Scientist: The target is a DUF4303 domain-containing protein from Rothia, with this sequence: MLQKMVTEAVIHDFYGLQKLAGEKTIYGCALVTDSDFGSVFMSMNTVREAGDPTSYDWDIYSWEYTNGQLNNSKLPGVSKELWRLLDRSGDSLQDTVLPVFVQALKHLQQDVARTGCDTDTICFFITITDDDNAENIENMTARDINSGRTLNAFLTRP

The starting minibinder is: VNMTDEQWQIAFNFHNPLEILKERYKKAQKRYEETGDPGAKKEMKELAAAFGATASDMRKALLAMVSEEDADMLYDRVIRRVLRL

Modelled complex:
Amino acid sequence: MLQKMVTEAVIHDFYGLQKLAGEKTIYGCALVTDSDFGSVFMSMNTVREAGDPTSYDWDIYSWEYTNGQLNNSKLPGVSKELWRLLDRSGDSLQDTVLPVFVQALKHLQQDVARTGCDTDTICFFITITDDDNAENIENMTARDINSGRTLNAFLTRP
Amino acid sequence: VNMTDEQWQIAFNFHNPLEILKERYKKAQKRYEETGDPGAKKEMKELAAAFGATASDMRKALLAMVSEEDADMLYDRVIRRVLRL
């Protein structure tokens, strides 16, 4: 089932990146897809110490951590299934897959909160490559998933 | 096209870095067009070289796994998808 597969992969890869980042403070985590929703990867960034989130770097393509750095990343398996679905569909998977990505990040946020992390310090969102609509998708999904100061800093980014 | 799980895995291991390099290139290009900053132009050249090197590594990895015909098809499919207009 796609939802379960995506949620498990997202949680697995996030904790893999968290372990890789060590003691650094995570402030941003994005699922990056294309306008057809036929692939996905995770980008994540940190700061050495939590600070004023209005100073954080919100350019996800310059961020330090991606799931490709993990030996056992699960998101490539999701991308394979999405590509297979896209080939059969012949049309964008956005209506089906965007809600699945949002729900996966909500589950991740809940799981992270259970570990005692203040999730108001992390902004989770979805973005798309090669699309003028990327900022709208980023803002809409961030509002749906997050709350707090880091969300507000993200929404007002330059 | 029927491809093995391993063939798809290799393609996706390279797809994501190629997407990142392309998006960073486009951002540097926009900055150069808006400001004329020679640093942005230099960054564009470096990112284009990194993209070419990564694409070459992908082709080599595919050729180690499959026939030249299948490697060319997968390579072309990944590149076309990354560079969509």

Colleague: All the structures and binding changes here are computed predictions, not experimental observations.

Scientist: What comes of swapping the binder's Gly39 to Glu? It sits in helix 2, with no lasting target contact.

Colleague: The swap is predicted to be neutral, so the starting design remains our reference, the best so far. The glutamate does not engage the target either, which probably explains it.

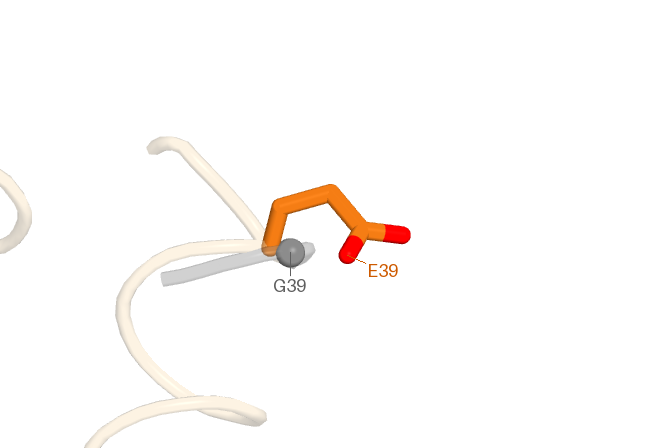
Gly39 to Glu, old residue gray and new orange, with no target residue (blue in the close-ups) near enough to draw. Here and below, any dashes link polar atoms that lie close in one sampled model; only those that persist from model to model count as bonds in the text.

Scientist: What about Met3 to Arg, Asp5 to Tyr, Phe12 to Leu and Arg81 to Met together? Met3 is in a loop outside the interface. In helix 1, Asp5 pairs with target Lys80 and Arg84, and Phe12 lies against target Ser79, Lys80 and Trp83. In helix 3, Arg81 pairs with target Asp34 and touches Trp83.

Colleague: The calculation strongly disfavors this mutant. Leu12 keeps the same neighbors and Arg3 stays uninvolved, but Tyr5 and Met81 cannot form the salt bridges. That loss may be responsible, though no swap is isolated.

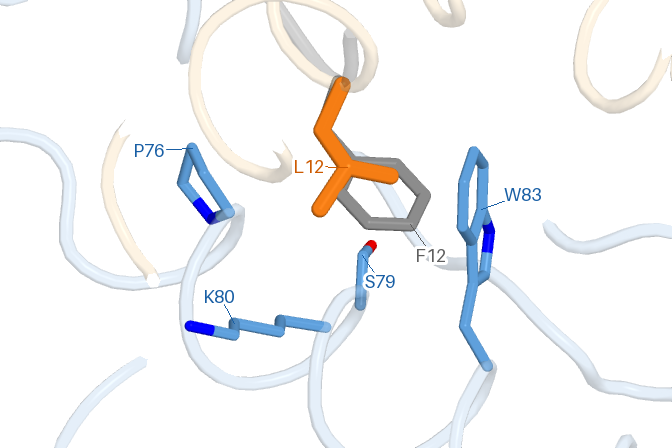
Phe12 to Leu, with target Pro76, Ser79, Lys80 and Trp83.

Scientist: And Gln9 to Arg, in helix 1? The glutamine rests on target Pro76.

Colleague: That is predicted to be beneficial and becomes the reference. Arg9 still touches target Pro76 and also reaches Asn71, hydrogen-bonding to its backbone, while binder Ile20 gains contact with target Tyr61. These additions may help in this pose, but they do not establish the cause.

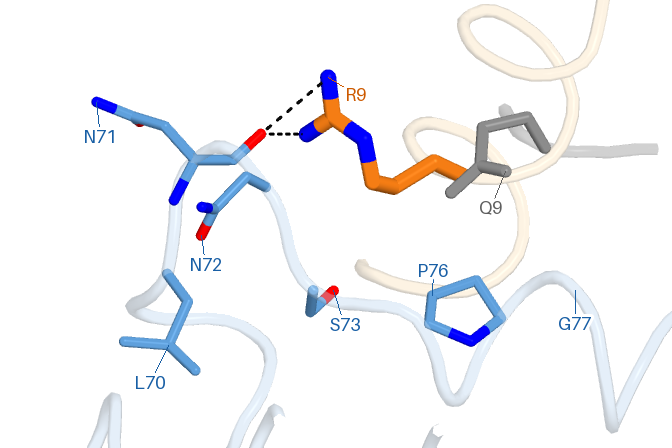
Gln9 to Arg, with target Asn71, Ser73 and Pro76.

Scientist: How does Phe12 to Met fare? The ring now touches target Pro76, Ser79, Lys80 and Trp83.

Colleague: It is predicted to be tolerated, without displacing the reference. Met12 keeps only target Pro76 and Ser79, but binder Trp8 gains contact with that proline and a hydrogen bond to its backbone, which may compensate.

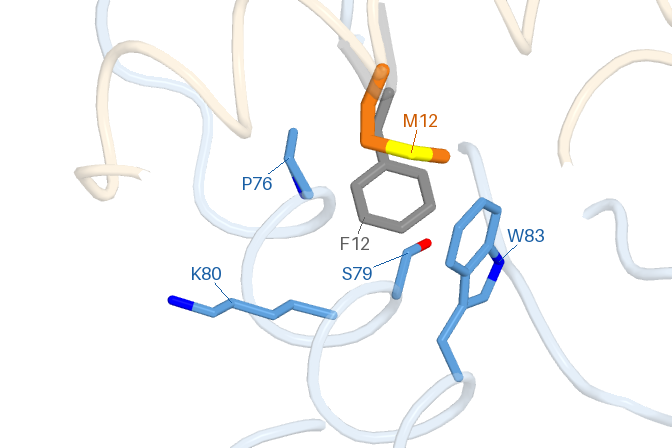
Phe12 to Met, with target Pro76, Ser79, Lys80 and Trp83.

Scientist: Take Arg24 to Phe and Lys26 to Asn in helix 1, with Val78 to Met and Arg81 to Lys in helix 3. On the target, the old residues respectively touch Tyr61, pair with Asp130, graze Trp83 and pair with Asp34.

Colleague: This mutant is expected to reduce affinity sharply. Phe24 meets target Tyr61 and Ser62, Met78 meets target Trp83, and Lys81 preserves the Asp34 pairing. Uncharged Asn26 loses its salt bridge, however, and binder Ile20 leaves target Tyr61. Either loss could contribute.

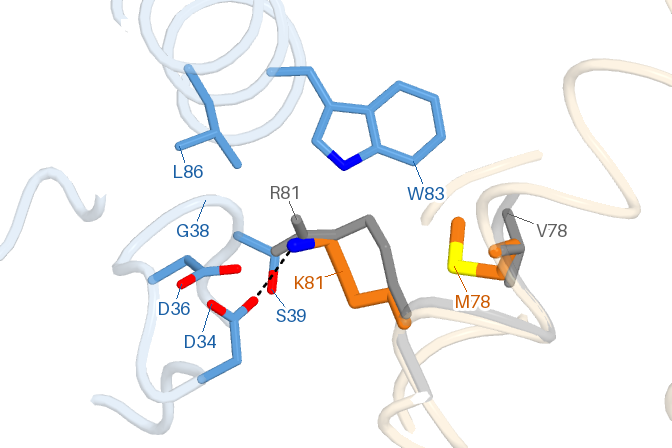
Arg81 to Lys and Val78 to Met, with target Asp34, Asp36, Trp83 and Leu86.

Scientist: Lys27, in helix 1, forms a salt bridge with target Asp59. What does Lys27 to Leu do?

Colleague: It is predicted to be damaging. Leucine only brushes the aspartate and offers it no positive charge, so the missing bridge is the likely cost.

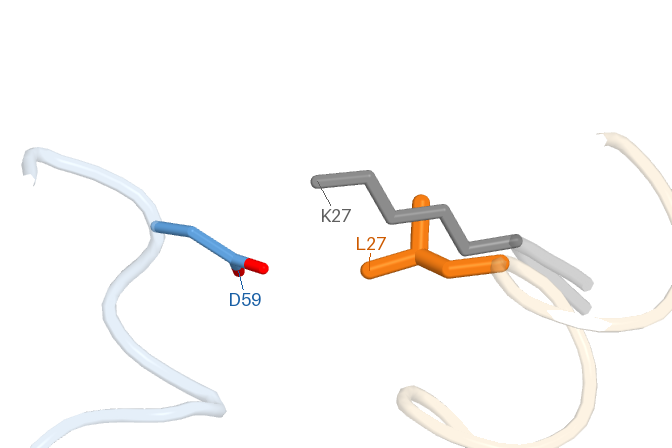
Lys27 to Leu, beside target Asp59.

Scientist: And Lys41 to Leu, at a helix 2 position with no regular partner on the target?

Colleague: The calculation shows no real preference, and the reference stays. Leucine finds no partner either, so presumably the interface hardly notices.

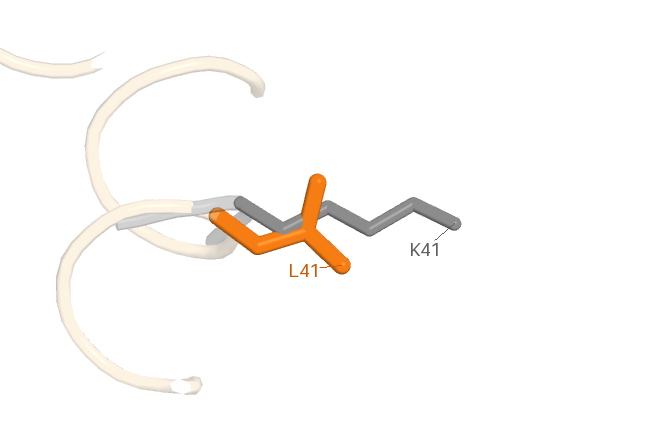
Lys41 to Leu, with no target residue close enough to show.

Scientist: What about Glu23 to Asp, in helix 1? The glutamate lies against target Tyr61 and Thr129 and hydrogen-bonds to the backbone of Asp130, despite their like charges.

Colleague: The calculation disfavors it. Asp23 keeps those contacts and even adds a hydrogen bond to target Tyr61. But binder Lys27 loses its bridge to target Asp59, Asn16 loses its bond to target Asn67, and Arg81 trades target Asp34 for Asp87. The shorter side chain may keep its partners by pulling the binder out of position.

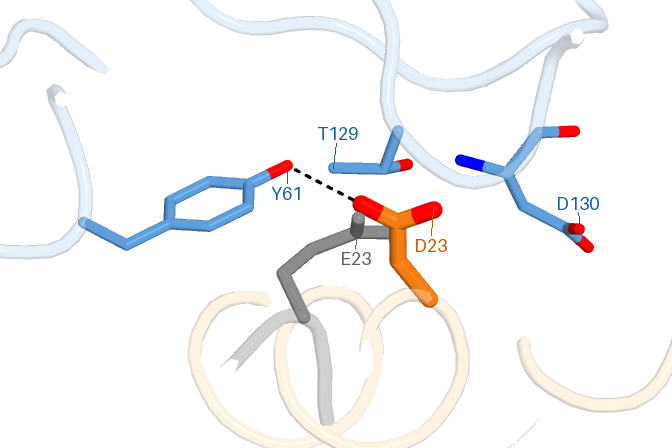
Glu23 to Asp, with target Tyr61, Thr129 and Asp130.

Scientist: Consider Phe12 to Trp, Asn13 to Tyr, Asn16 to Trp and Val78 to Ile. Phe12 spans the target surface from Pro76 to Trp83, which Val78 grazes. Along helix 1, Asn13 touches target Gly68, and Asn16 rests on target Phe41 and bonds to Asn67.

Colleague: Together they are predicted to be deleterious. Trp16 spreads over target Val32, Thr33 and Ser39 through Phe41, Trp12 and Ile78 touch target Trp83, and Tyr13 hardly reaches its old partner. Hydrogen bonds from position 16 to target Asn67 and from Glu19 to target Thr129 disappear. Perhaps the added bulk displaces useful polar contacts.

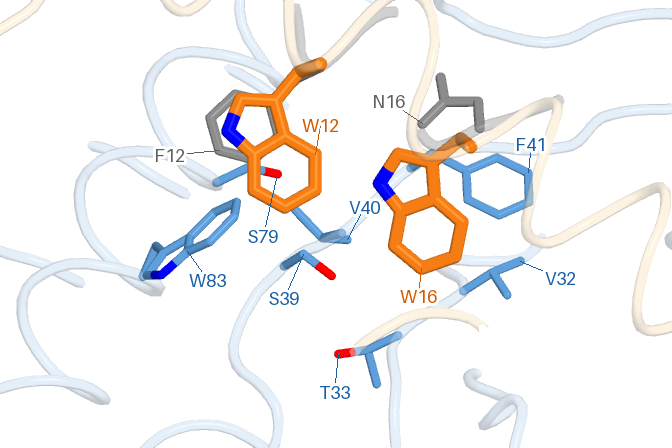
Phe12 to Trp and Asn16 to Trp, with target Val32, Ser39, Phe41 and Trp83.

Scientist: What of Phe12 to Ile, Glu19 to Gln, Glu23 to His and Arg84 to His? Phe12 and Glu23 sit as before, Glu19 hydrogen-bonds to target Thr129, and binder Arg84, in a loop, bonds to target Ser35 and touches Asp130.

Colleague: A large reduction in affinity is expected. Ile12 loses target Lys80 and Trp83, and His23 retains only target Tyr61. Gln19 keeps its bond, and His84 bonds to target Asp36 instead. Thinner contact along helix 1 is a plausible cause, but the swaps cannot be judged separately.

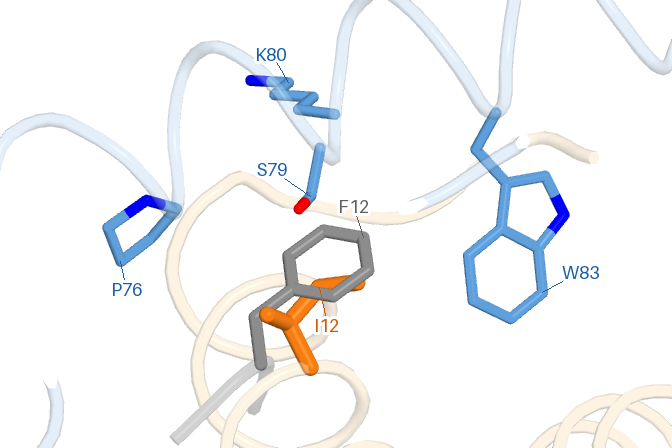
Phe12 to Ile, with target Pro76, Ser79, Lys80 and Trp83.

Scientist: And Asn2 to Tyr, Phe12 to Met, Ser56 to Thr and Val66 to Leu? Only Phe12 engages the target, on that same surface. Ser56 is in helix 2, and the others are in loops.

Colleague: This mutant is predicted to be advantageous, and all its swaps enter the reference. Met12 touches target Pro76, Ser79 and Trp83, while the other new residues remain outside the interface. Since Met12 alone is predicted to be neutral, the contacts do not explain the gain.

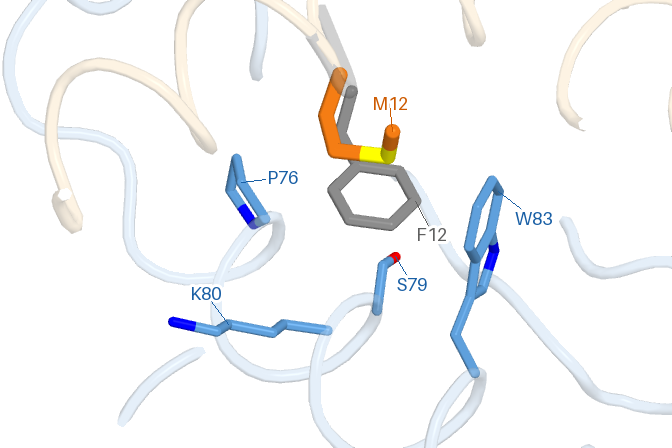
Phe12 to Met in the combined mutant, with target Pro76, Ser79, Lys80 and Trp83.

Scientist: Ile20, in helix 1, sits against target Phe41 and Tyr61. How does Ile20 to Tyr do?

Colleague: It is strongly disfavored by the calculation. Tyr20 keeps both neighbors, reaches target Thr66 and hydrogen-bonds to Ser43, but Met12 leaves target Trp83 and Lys27 fits less closely against target Asp59. The larger ring may prop the helix away from the surface.

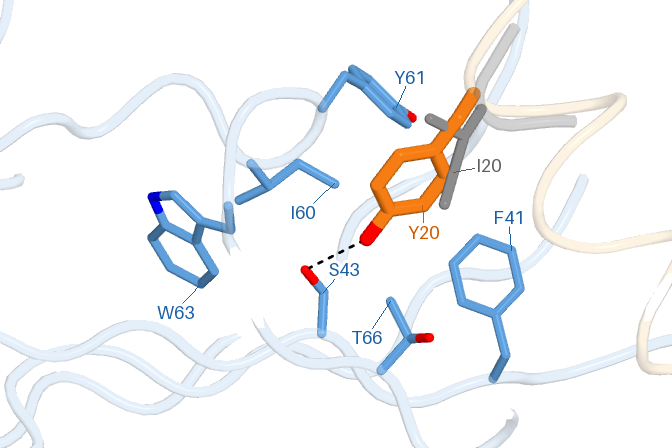
Ile20 to Tyr, with target Phe41, Ser43, Tyr61 and Thr66.

Scientist: What about binder Arg84 to Lys? The arginine now hydrogen-bonds to target Thr129 and forms a salt bridge with Asp130.

Colleague: The swap is predicted to be tolerated, leaving the reference unchanged. Lys84 touches target Asp130 without the bridge and bonds to Ser35 instead, suggesting that this loop position has some freedom in its partners.

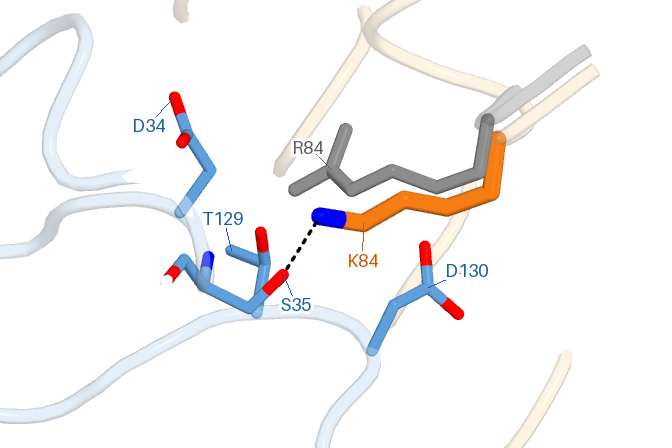
Arg84 to Lys, with target Asp34, Ser35, Thr129 and Asp130.

Scientist: Take Trp8 to Asp, Glu19 to Tyr, Glu23 to Ile and Arg81 to Leu. Trp8 lies on target Lys80 and Trp83, both glutamates touch target Thr129, Glu23 bonds to the target's Asp130 backbone, and Arg81 pairs with target Asp34.

Colleague: That is predicted to be severely damaging. The binder's placement is too uncertain to describe new contacts. Removing an aromatic contact, a hydrogen bond and a salt bridge together may leave too little to position it.

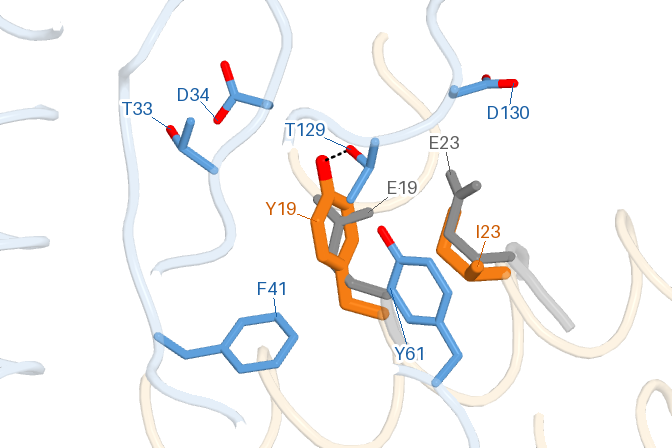
Glu19 to Tyr and Glu23 to Ile, with target Asp34, Phe41, Tyr61, Thr129 and Asp130.

Scientist: And Ala11 to Leu? The alanine is in helix 1 and has no lasting target contact.

Colleague: It is expected to enhance affinity greatly, and becomes the reference. Leu11 reaches target Trp83. The longer nonpolar side chain probably covers ring surface that alanine leaves exposed, without giving up an existing interaction.

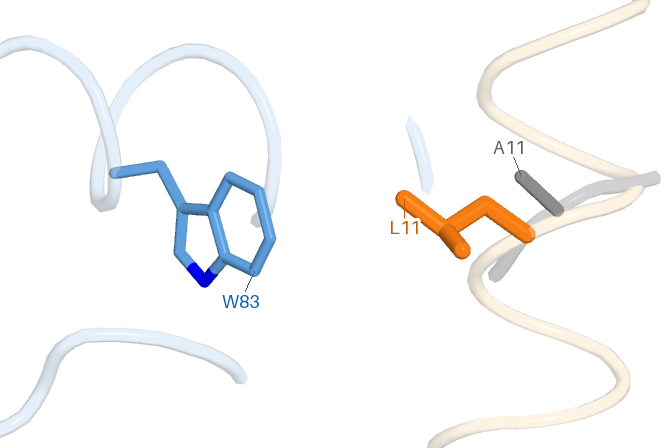
Ala11 to Leu, beside target Trp83.

Scientist: Binder Arg24 leans on target Tyr61. What happens with Arg24 to Tyr?

Colleague: It is predicted to be highly deleterious. Tyr24 touches target Tyr61 and Ser62 and hydrogen-bonds to their backbones, yet Leu11 loses target Trp83 and Lys27 loosens against target Asp59. A rigid ring here may shift the helix, which would also fit the mutant containing Phe24.

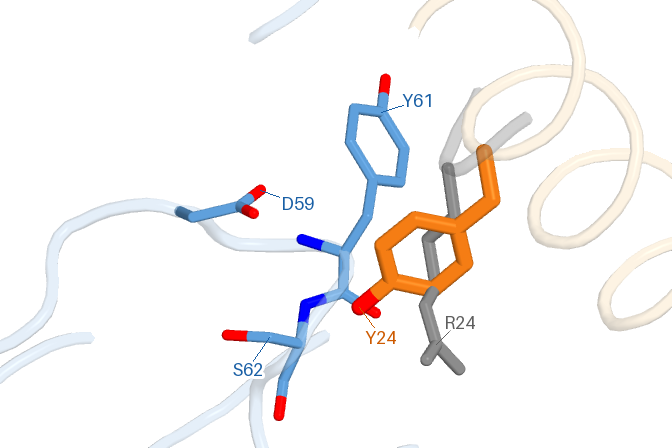
Arg24 to Tyr, with target Asp59, Tyr61 and Ser62.

Scientist: What about Arg9 to Glu? In this reference, the arginine touches only target Pro76.

Colleague: The charge reversal is predicted to be neutral, so Arg9 stays. Glu9 touches the same proline. Apparently neither positive charge nor the earlier bond to target Asn71 is essential here.

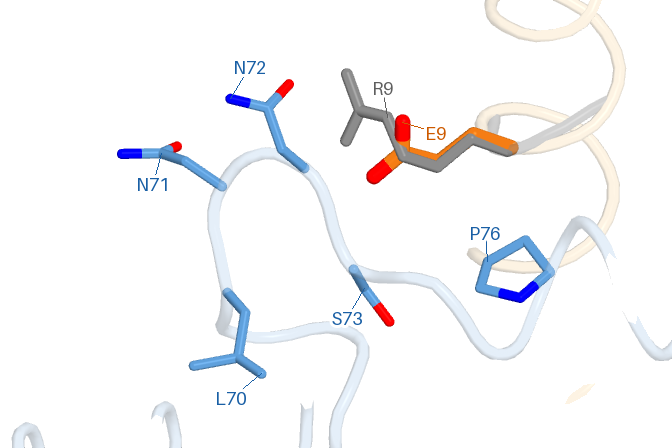
Arg9 to Glu, with target Asn71, Ser73 and Pro76.

Scientist: And Val82 to Glu, in helix 3, where the valine just brushes target Asp130?

Colleague: That is expected to reduce affinity. Glu82 touches target Trp83 but brings a negative charge close to Asp34, and the repulsion probably outweighs the added contact.

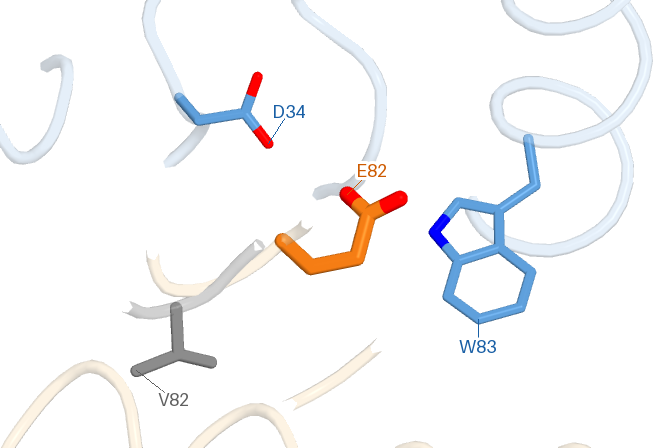
Val82 to Glu, with the old binder overlaid on the new pose, near target Asp34 and Trp83.

Scientist: Which design comes out best overall?

Colleague: The one carrying Asn2 to Tyr, Gln9 to Arg, Ala11 to Leu, Phe12 to Met, Ser56 to Thr and Val66 to Leu. The calculation strongly favors it over the start and models its interface with confidence. Its sequence is: VYMTDEQWRILMNFHNPLEILKERYKKAQKRYEETGDPGAKKEMKELAAAFGATATDMRKALLAMLSEEDADMLYDRVIRRVLRL

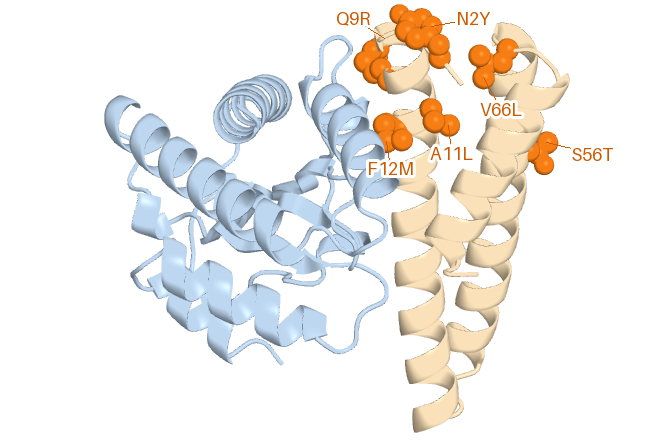
The final complex, target pale blue and binder pale orange, with side chains that differ from the start as orange spheres.

Scientist: So what does this target want from a binder?

Colleague: The predictions favor an interface carried by helix 1 and supported by helix 3. Nonpolar Trp8, Leu11 and Val78 gather around target Trp83, with Leu11 giving the clearest single gain. Position 12 accepts Met or Phe beside target Pro76 and Ser79. Around target Phe41 and Tyr61, the favored set is Asn16, Ile20 and Arg24, along with Glu23, whose length seems to suit its bond to the target's Asp130 backbone.

The predictions also favor positive side chains facing the target's aspartates: Lys27 at Asp59, Lys22 and Lys26 at Asp130, Arg77 at Asp87, and Arg81 at Asp34 and Asp36, though only Lys27 is tested alone. Binder positions 9 and 84 allow some variation. The calculation argues against removing those salt bridges, shortening Glu23, adding an acid at position 82, or placing tyrosine at 20 or 24, where new local contacts come with losses elsewhere along the helix.